The target is tRNA 5-carboxymethoxyuridine methyltransferase.

Target sequence: MQRAGAGHGNRGAQQAGRQRAEICQVSDRHFDQLATRFAEKIYGGAKGAIRLAVLQADLTETLPARPLRVLDIGAGLGHMSLWLAEQGHEVTLAEPAEPMLEGARQRFAEAGQTATFIQAPWQALPGLLSDTYDLVLCHAVLEWLAEPHAILPVLRRLTRDDGWLSLAFYNRDALIYRNLLKGHFRKMRKNDMAGEKQSLTPQQPLDPRELATQLEGLWQVETRSGVRVFHDYMPVEFQARAELTDLLEMELAHRRHPAFAGLGRYLHWMCRPV

Starting minibinder sequence: MTRLEKLEGLLEAVERYYPEAAELIRKGVEELKREGELAEDNVDEALAEAMRRANEEAGGFPRDVSYFLAALFKEMSD

Predicted starting complex, target first:
Amino acid sequence: MQRAGAGHGNRGAQQAGRQRAEICQVSDRHFDQLATRFAEKIYGGAKGAIRLAVLQADLTETLPARPLRVLDIGAGLGHMSLWLAEQGHEVTLAEPAEPMLEGARQRFAEAGQTATFIQAPWQALPGLLSDTYDLVLCHAVLEWLAEPHAILPVLRRLTRDDGWLSLAFYNRDALIYRNLLKGHFRKMRKNDMAGEKQSLTPQQPLDPRELATQLEGLWQVETRSGVRVFHDYMPVEFQARAELTDLLEMELAHRRHPAFAGLGRYLHWMCRPV
Amino acid sequence: MTRLEKLEGLLEAVERYYPEAAELIRKGVEELKREGELAEDNVDEALAEAMRRANEEAGGFPRDVSYFLAALFKEMSD
């Protein structure tokens, strides 16, 4: 396990040269700290709390009560991984965005937790990781891929035969429904929703029925939950006045409701290898 | 905080690491404002569109920029 690396401090004795080097290094450390603080400010609202609550509830319900080896692909700032590490799981975070991975290292260090940190995109992981994991997380990754189906065999290769995949992705039905409720009918006339062919693209929601077809032969979906099945549709006045504990309770209670789960901003599927 | 304030925070974070990408994204945000397509209740969708316009104008962002934007957008949407 590699410790979170502090920015390398140099103790040169020369004042002028040291001040210039210190300004550069302070700027780098300042950027890392500021990026972490900005991301924490962005994260900390009701939407983030609901997402964590639903994901944590689904994992708690599904996973065995023993320490697991966990791989978090596209881990970002590591909120889910930290929660798992705090429960005694052995966590590896893979995140290609260096500023996000550095923020995750700092978060773990501040919490007194350890993990393995890998700066790599998912395509590189089979060449870097010789082992398989009890639990693989793939949260909010697919909607950024030009060909989301291409990751599914890689996820399978990294997951033990008796392991789990936690798959969370941006739901196209939620985008459609929200736009219909807002009267955005021109946007709904739809040649534009097909993703352009780029290696990484701005966020494109996934059709859950198409994704389910692409899982066949690799993955069996055991549970399906919606994340934010009603919150994002509430009139803004009611969102602003709602108590967070009420929102969490109601989102959790209805996350698998037959009429509402498919409206979630994200869908969360717990999957077993076939 | 309001979703528009979160948008400005995201743009400031992008600017600190990738100022050329931030400039193009801000241009897209201003275009959406002029088109009447930016409001408190559609910030996530507007930002995604601004990033798409910026990416196309750049001829495709470098990979490190794209990874960073995806991670930040995930944090904003949560």
């Amino acid at each position: 396990m590699q410790r979170a690396g502090a920015g390398h401090g140099n103790r040169g004795a020369q004042q002028a040269g040291r001040q210039r080097a210190e300004i550069c290094q302070v700027s780098d450390r300042h950027f890392d700290q500021l990026a972490t603080r900005f991301a924490e400010k962005i994260y900390g609202g009701a939407k983030g709390a609901i997402r964590l609550a639903v994901l944590q509830a689904d994992l708690t319900e599904t996973l065995p009560a023993r320490p697991l080896r966990v791989l978090d692909i596209g881990a970002g700032l590591g909120h889910m991984s930290l929660w798992l590490a705090e429960q005694g799981h052995e966590v590896t975070l893979a995140e290609p965005a260096e500023p996000m991975l550095e923020g995750a290292r700092q978060r773990f260090a501040e919490a007194g937790q350890t993990a393995t940190f890998i700066q790599a995109p998912w395509q590189a992981l089979p060449g870097l990781l010789s082992d398989t994991y009890d639990l693989v997380l793939c949260h909010a990754v697919l909607e950024w891929l030009a060909e989301p189906h291409a990751i599914l065999p890689v996820l399978r290769r990294l997951t033990r035969d008796d392991g789990w995949l936690s798959l969370a992705f941006y739901n196209r039905d939620a985008l459609i429904y929200r736009n219909l409720l807002k009267g955005h009918f021109r946007k709904m006339r739809k040649n534009d929703m097909a993703g352009e062919k780029q290696s990484l693209t701005p966020q494109q929601p996934l059709d859950p029925r198409e994704l389910a077809t692409q899982l066949e032969g690799l993955w069996q979906v055991e549970t399906r939950s919606g994340v934010r099945v009603f919150h994002d549709y509430m009139p803004v006045e009611f969102q602003a006045r709602a108590e967070l504990t009420d929102l969490l309770e109601m989102e959790l209670a209805h996350r698998r409701h037959p009429a509402f789960a498919g409206l979630g901003r994200y869908l969360h599927w717990m999957c077993r290898p076939v | 905080m309001t979703r528009l304030e979160k948008l400005e925070g995201l743009l400031e974070a992008v600017e600190r690491y990738y100022p050329e990408a931030a400039e193009l994204i801000r241009k897209g945000v201003e275009e959406l404002k002029r088109e009447g397509e930016l409001a408190e209740d559609n910030v996530d969708e507007a930002l995604a569109e601004a990033m798409r316009r910026a990416n196309e104008e750049a001829g495709g962002f470098p990979r490190d920029v794209s990874y960073f934007l995806a991670a930040l957008f995930k944090e904003m949407s949560d």

All structures and binding outcomes here are computed predictions, untested by experiment.

The first mutant combines E to Q at position 45 with Y to L at position 67, and modeling suggests that it binds more loosely than the start. In the starting binder, E45 forms a salt bridge with target R178, and Y67 rests against target P96, A97 and P121. The mutant cannot be placed reliably on the target. Losing the charge, the ring or both could be responsible, and the start remains the working design.

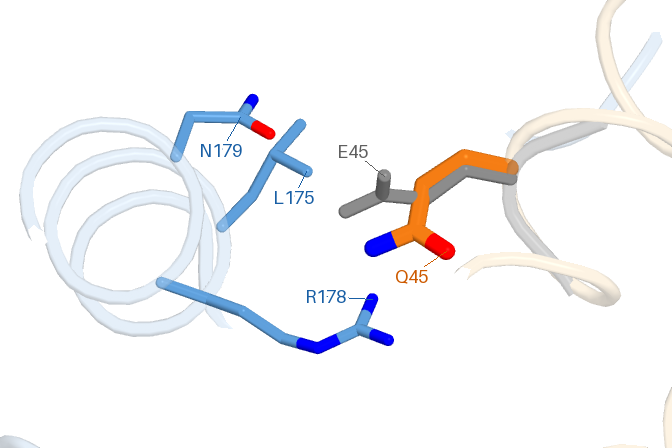
E to Q at position 45, overlaid on the earlier pose near target L175, R178 and N179, with the old side chain gray, the new one orange and target residues blue. These views use one predicted model apiece and draw its polar contacts as dashes; a bond that most other predictions lack is treated as absent in the text.

The predicted consequence of L to D at position 10 with E to N at position 75 is weakened binding. Binder L10 only grazes target I42, while E75 lies against target Y43 and L77. No dependable complex emerges for the mutant, so its contacts are unknown and neither edit is kept.

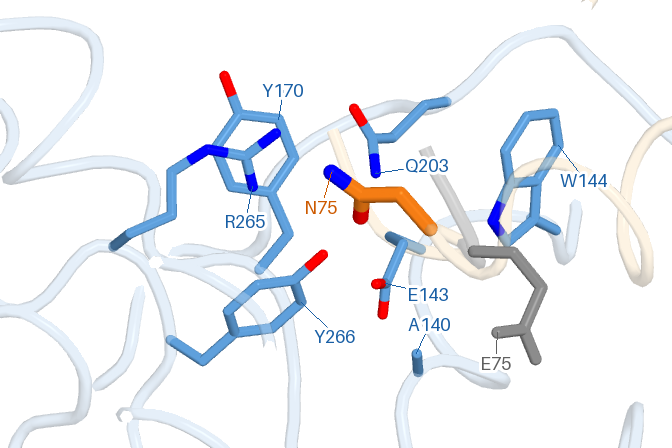
E to N at position 75, overlaid on the earlier pose, with target residues including A140, W144 and Y170.

When you change D to F at position 78, predicted affinity rises sharply. Binder D78 has a salt bridge to target R51 and a backbone hydrogen bond to target G48, whereas F78 bonds through its backbone to target R228. Elsewhere, binder E75 gains hydrogen bonds to target H79 and the L77 backbone, and binder F68 reaches target M100. The new ring has no evident packing partner, so the benefit may be indirect. This mutant becomes the working design.

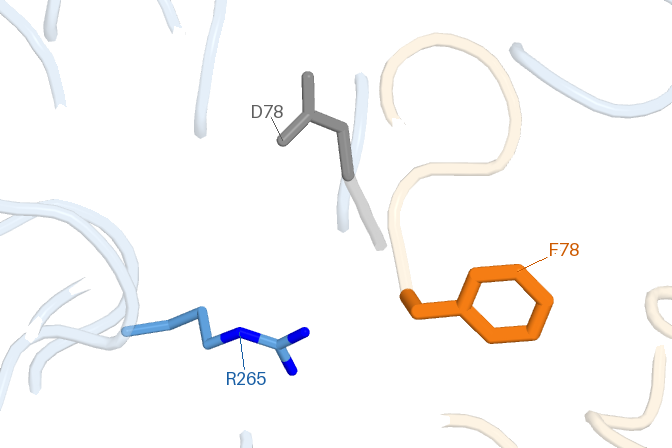
D to F at position 78 beside target R265, with the old binder overlaid on the new pose.

Applied to this binder, F to L at position 68 is predicted to be roughly neutral for binding. Both side chains sit against target P99 and M100, suggesting that a smaller hydrophobic group can cover this patch. The working design keeps F68.

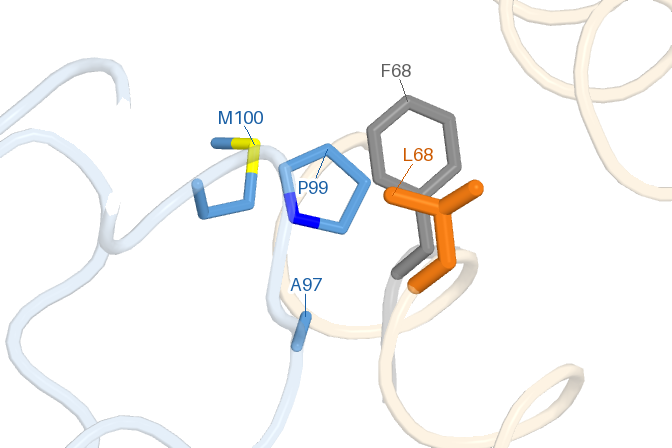
F to L at position 68, with target A97, P99 and M100.

Changing Y to M at position 67 renders the binder far less sticky in the model. From the fourth helix, methionine still meets target P96 and P121 but trades A97 for L200, and binder E75 loses its bond to target H79. A flexible chain probably fits these prolines less well than a flat aromatic ring. Y67 stays.

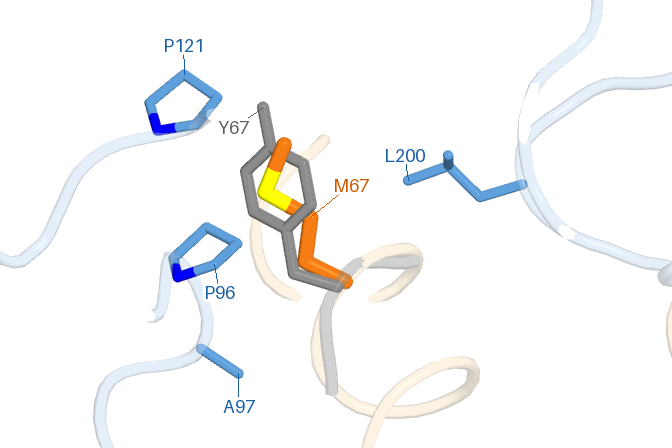
Y to M at position 67, with target P96, A97, P121 and L200.

The mutant with M to I at position 1 is classed as about neutral for predicted affinity. Methionine has no stable target contact here, and isoleucine merely brushes target K41 and I42, apparently too lightly to matter. The edit is not carried forward.

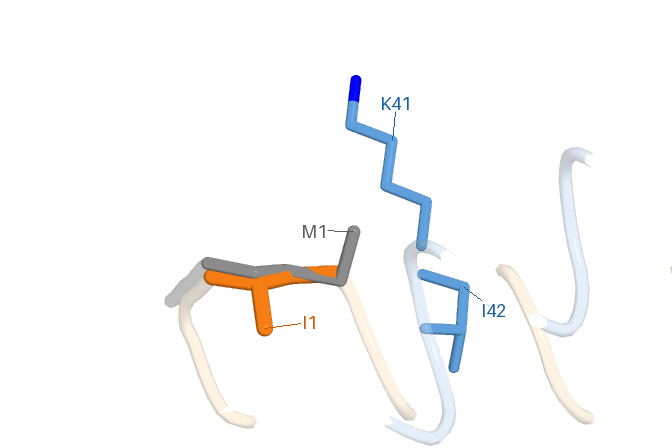
M to I at position 1, with target K41 and I42.

The modeled complex suggests that Y to V at position 67 loosens binding relative to the working design. Valine retains target P96 and A97 but no longer reaches P121. Like methionine, it covers only part of the patch that tyrosine spans, so hydrophobicity alone seems insufficient. Tyrosine is retained.

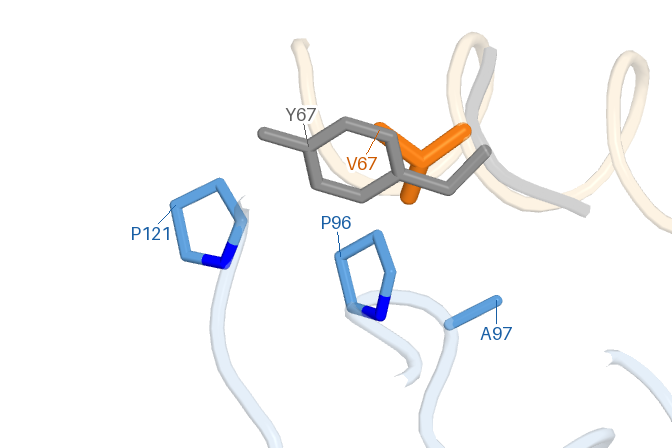
Y to V at position 67, with target P96, A97 and P121.

For F to D at position 68 with L to F at position 72, the expected consequence is greatly weakened binding. Position 68 exchanges target M100 for A97 while keeping P99, and position 72 adds target F38 and P99 to its M100 contact. The binder shifts, losing contacts from its M51, R52 and E75 to target W144, P202 and H79, respectively. A charge against a nonpolar patch could be costly, as could crowding by the new ring. Both edits are dropped.

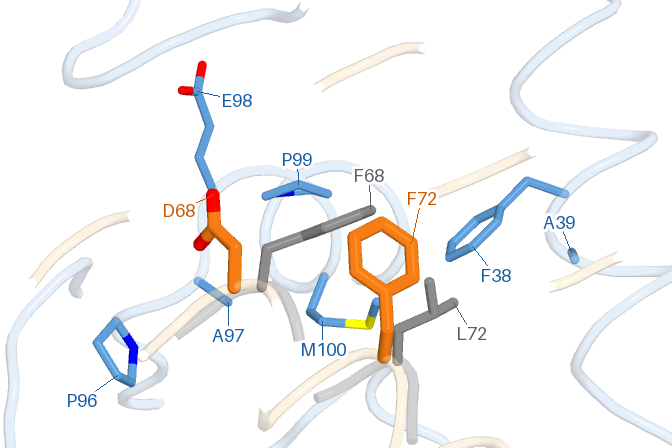
F to D at position 68 and L to F at position 72, with target residues including F38, A97, P99 and M100.

When you put R to K at position 16 and A to L at position 70 into the binder, computed affinity falls steeply. Lysine meets target L34 more fully than arginine, and either residue at position 70 touches target W144, but the bond from binder E75 to target H79 disappears. Leucine may be too bulky beside the tryptophan, although the contacts do not settle the cause. The working design is unchanged.

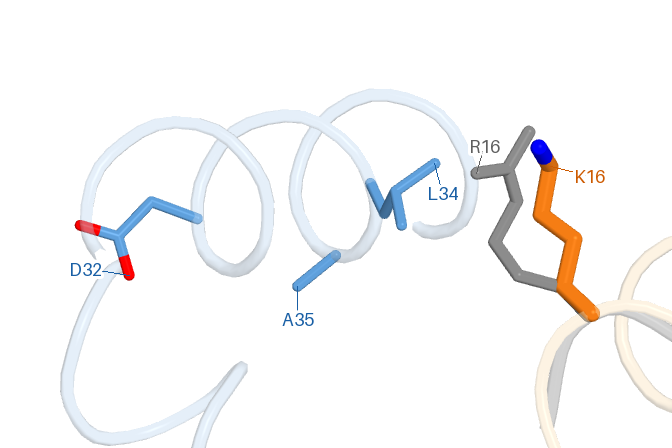
R to K at position 16, with target D32, L34 and A35.

Applied together, A to N at position 48 and F to V at position 73 are predicted to benefit binding. In the binder's third helix, A48 hardly reaches target P202, whereas N48 lies against target P202 and Q203 and hydrogen bonds to the Q203 backbone. Binder V73 keeps phenylalanine's contact with target W144 but gives up Q203. The pose shifts too, bringing binder M1, K6 and M76 against target Y43. Valine may make room for asparagine, but neither edit can be credited alone. Both enter the working design.

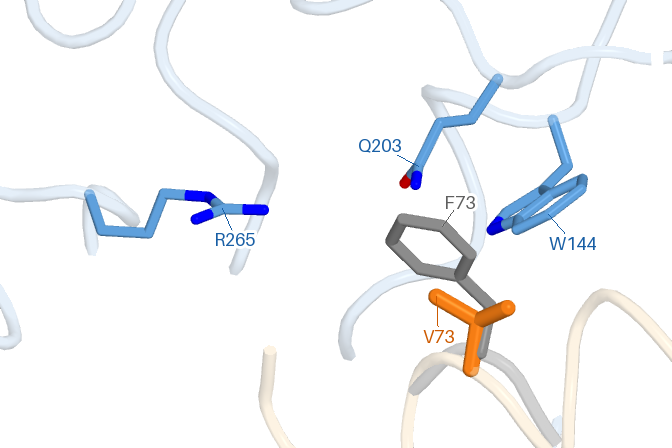
F to V at position 73, with target W144, Q203 and R265.

In the model, E to A at position 5 with E to S at position 75 leaves the binder about as sticky as before. Position 5 skims target Y43 either way. Serine at 75 still touches target L77 but lacks glutamate's contact with target M100 and its hydrogen bonds to H79 and the L77 backbone. Those bonds may be dispensable, or offset by binder M51 newly meeting target T201. Neither edit is adopted.

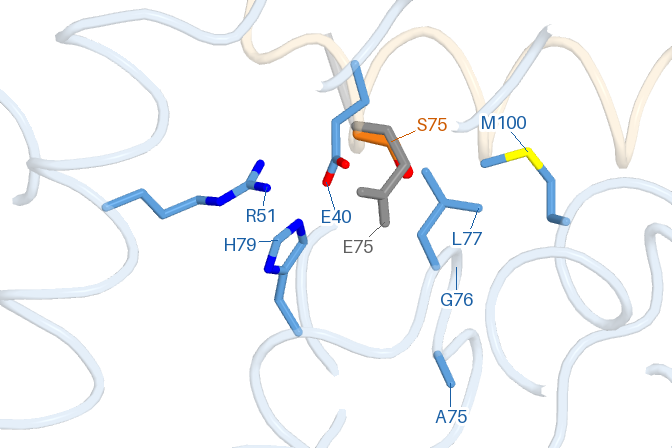
E to S at position 75, with target residues including L77, H79 and M100.

The mutant pairing D to W at position 44 with N to Y at position 48 is classed, by prediction, as strongly affinity-reducing. Binder D44 forms salt bridges with target R178 and R265, while tryptophan only grazes R265. Tyrosine at 48 keeps target P202 but loses Q203, and the binder shifts. Large rings seem poor substitutes for these short polar groups, though their separate costs are unknown. D44 and N48 remain.

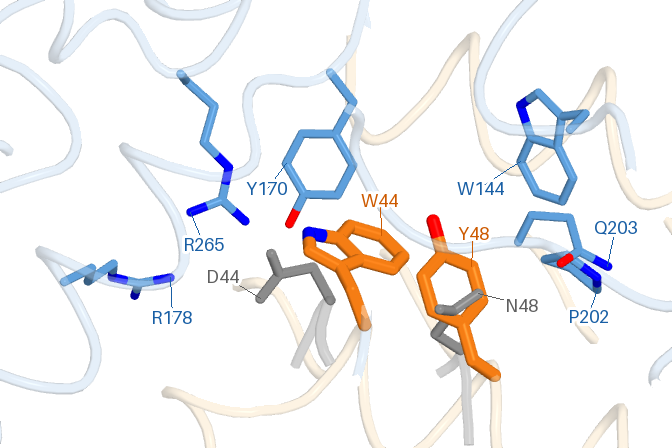
D to W at position 44 and N to Y at position 48, with target residues including R178, P202, Q203 and R265.

The modeled complex suggests that N to H at position 48 loosens binding. Histidine preserves the hydrogen bond to the target Q203 backbone but loses P202, and binder S77 loses its bond to target R51. Shape therefore appears to matter alongside hydrogen bonding, and the working design keeps asparagine.

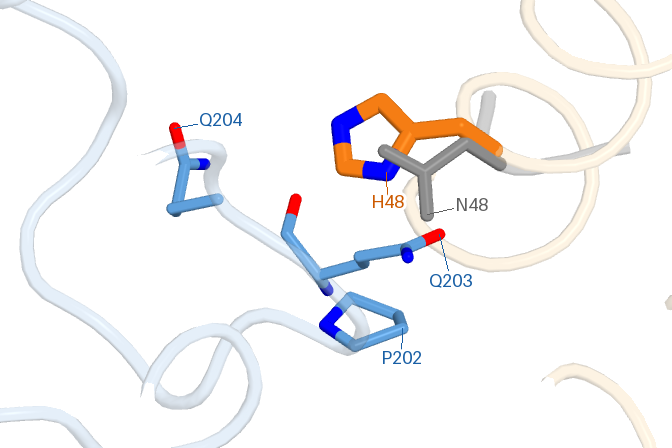
N to H at position 48, with target P202, Q203 and Q204.

The predicted consequence of R to E at position 3 is strengthened binding. In the binder's first helix, R3 sits near target K47, R178 and R265, all likewise positive. Glutamate replaces that likely repulsion with a salt bridge to K47. As the pose shifts, binder E12 and D41 gain salt bridges to target R37 and K182, respectively, while binder M1 and K6 leave target Y43. The edit is kept.

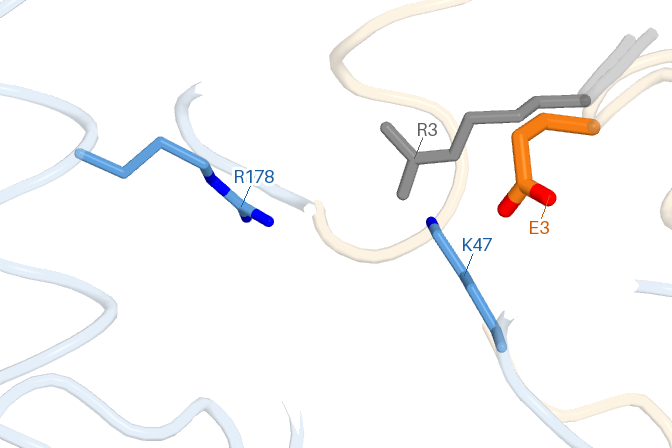
R to E at position 3, with target K47 and R178.

The best design of the series ranks far above the start in predicted binding. It carries R to E at position 3, A to N at position 48, F to V at position 73 and D to F at position 78.

Final sequence: MTELEKLEGLLEAVERYYPEAAELIRKGVEELKREGELAEDNVDEALNEAMRRANEEAGGFPRDVSYFLAALVKEMSF

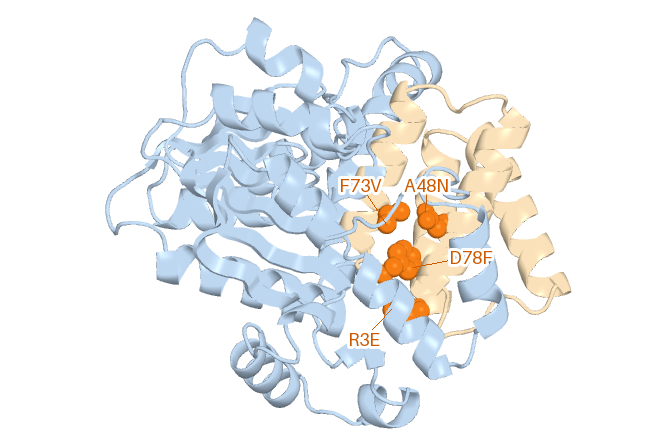
The whole final complex, with the target pale blue, the binder pale orange and side chains that differ from the start as orange spheres.

For this target, the predictions favor acidic binder residues facing its lysines and arginines: glutamate at position 3 and, on less direct evidence, D44 and E45. They favor a compact amide at 48 beside the target Q203 backbone, and phenylalanine over aspartate at 78. Along the binder's fourth helix, they favor tyrosine at 67 against the target's prolines and a hydrophobic residue, F or L, at 68. Small nonpolar residues at 70 and 73 suit target W144, although both positions were changed only alongside others. The models argue against a positive charge at 3, methionine or valine at 67, and histidine at 48. Paired edits also suggest avoiding a charge at 68 and extra bulk at 44, 48, 70 or 72.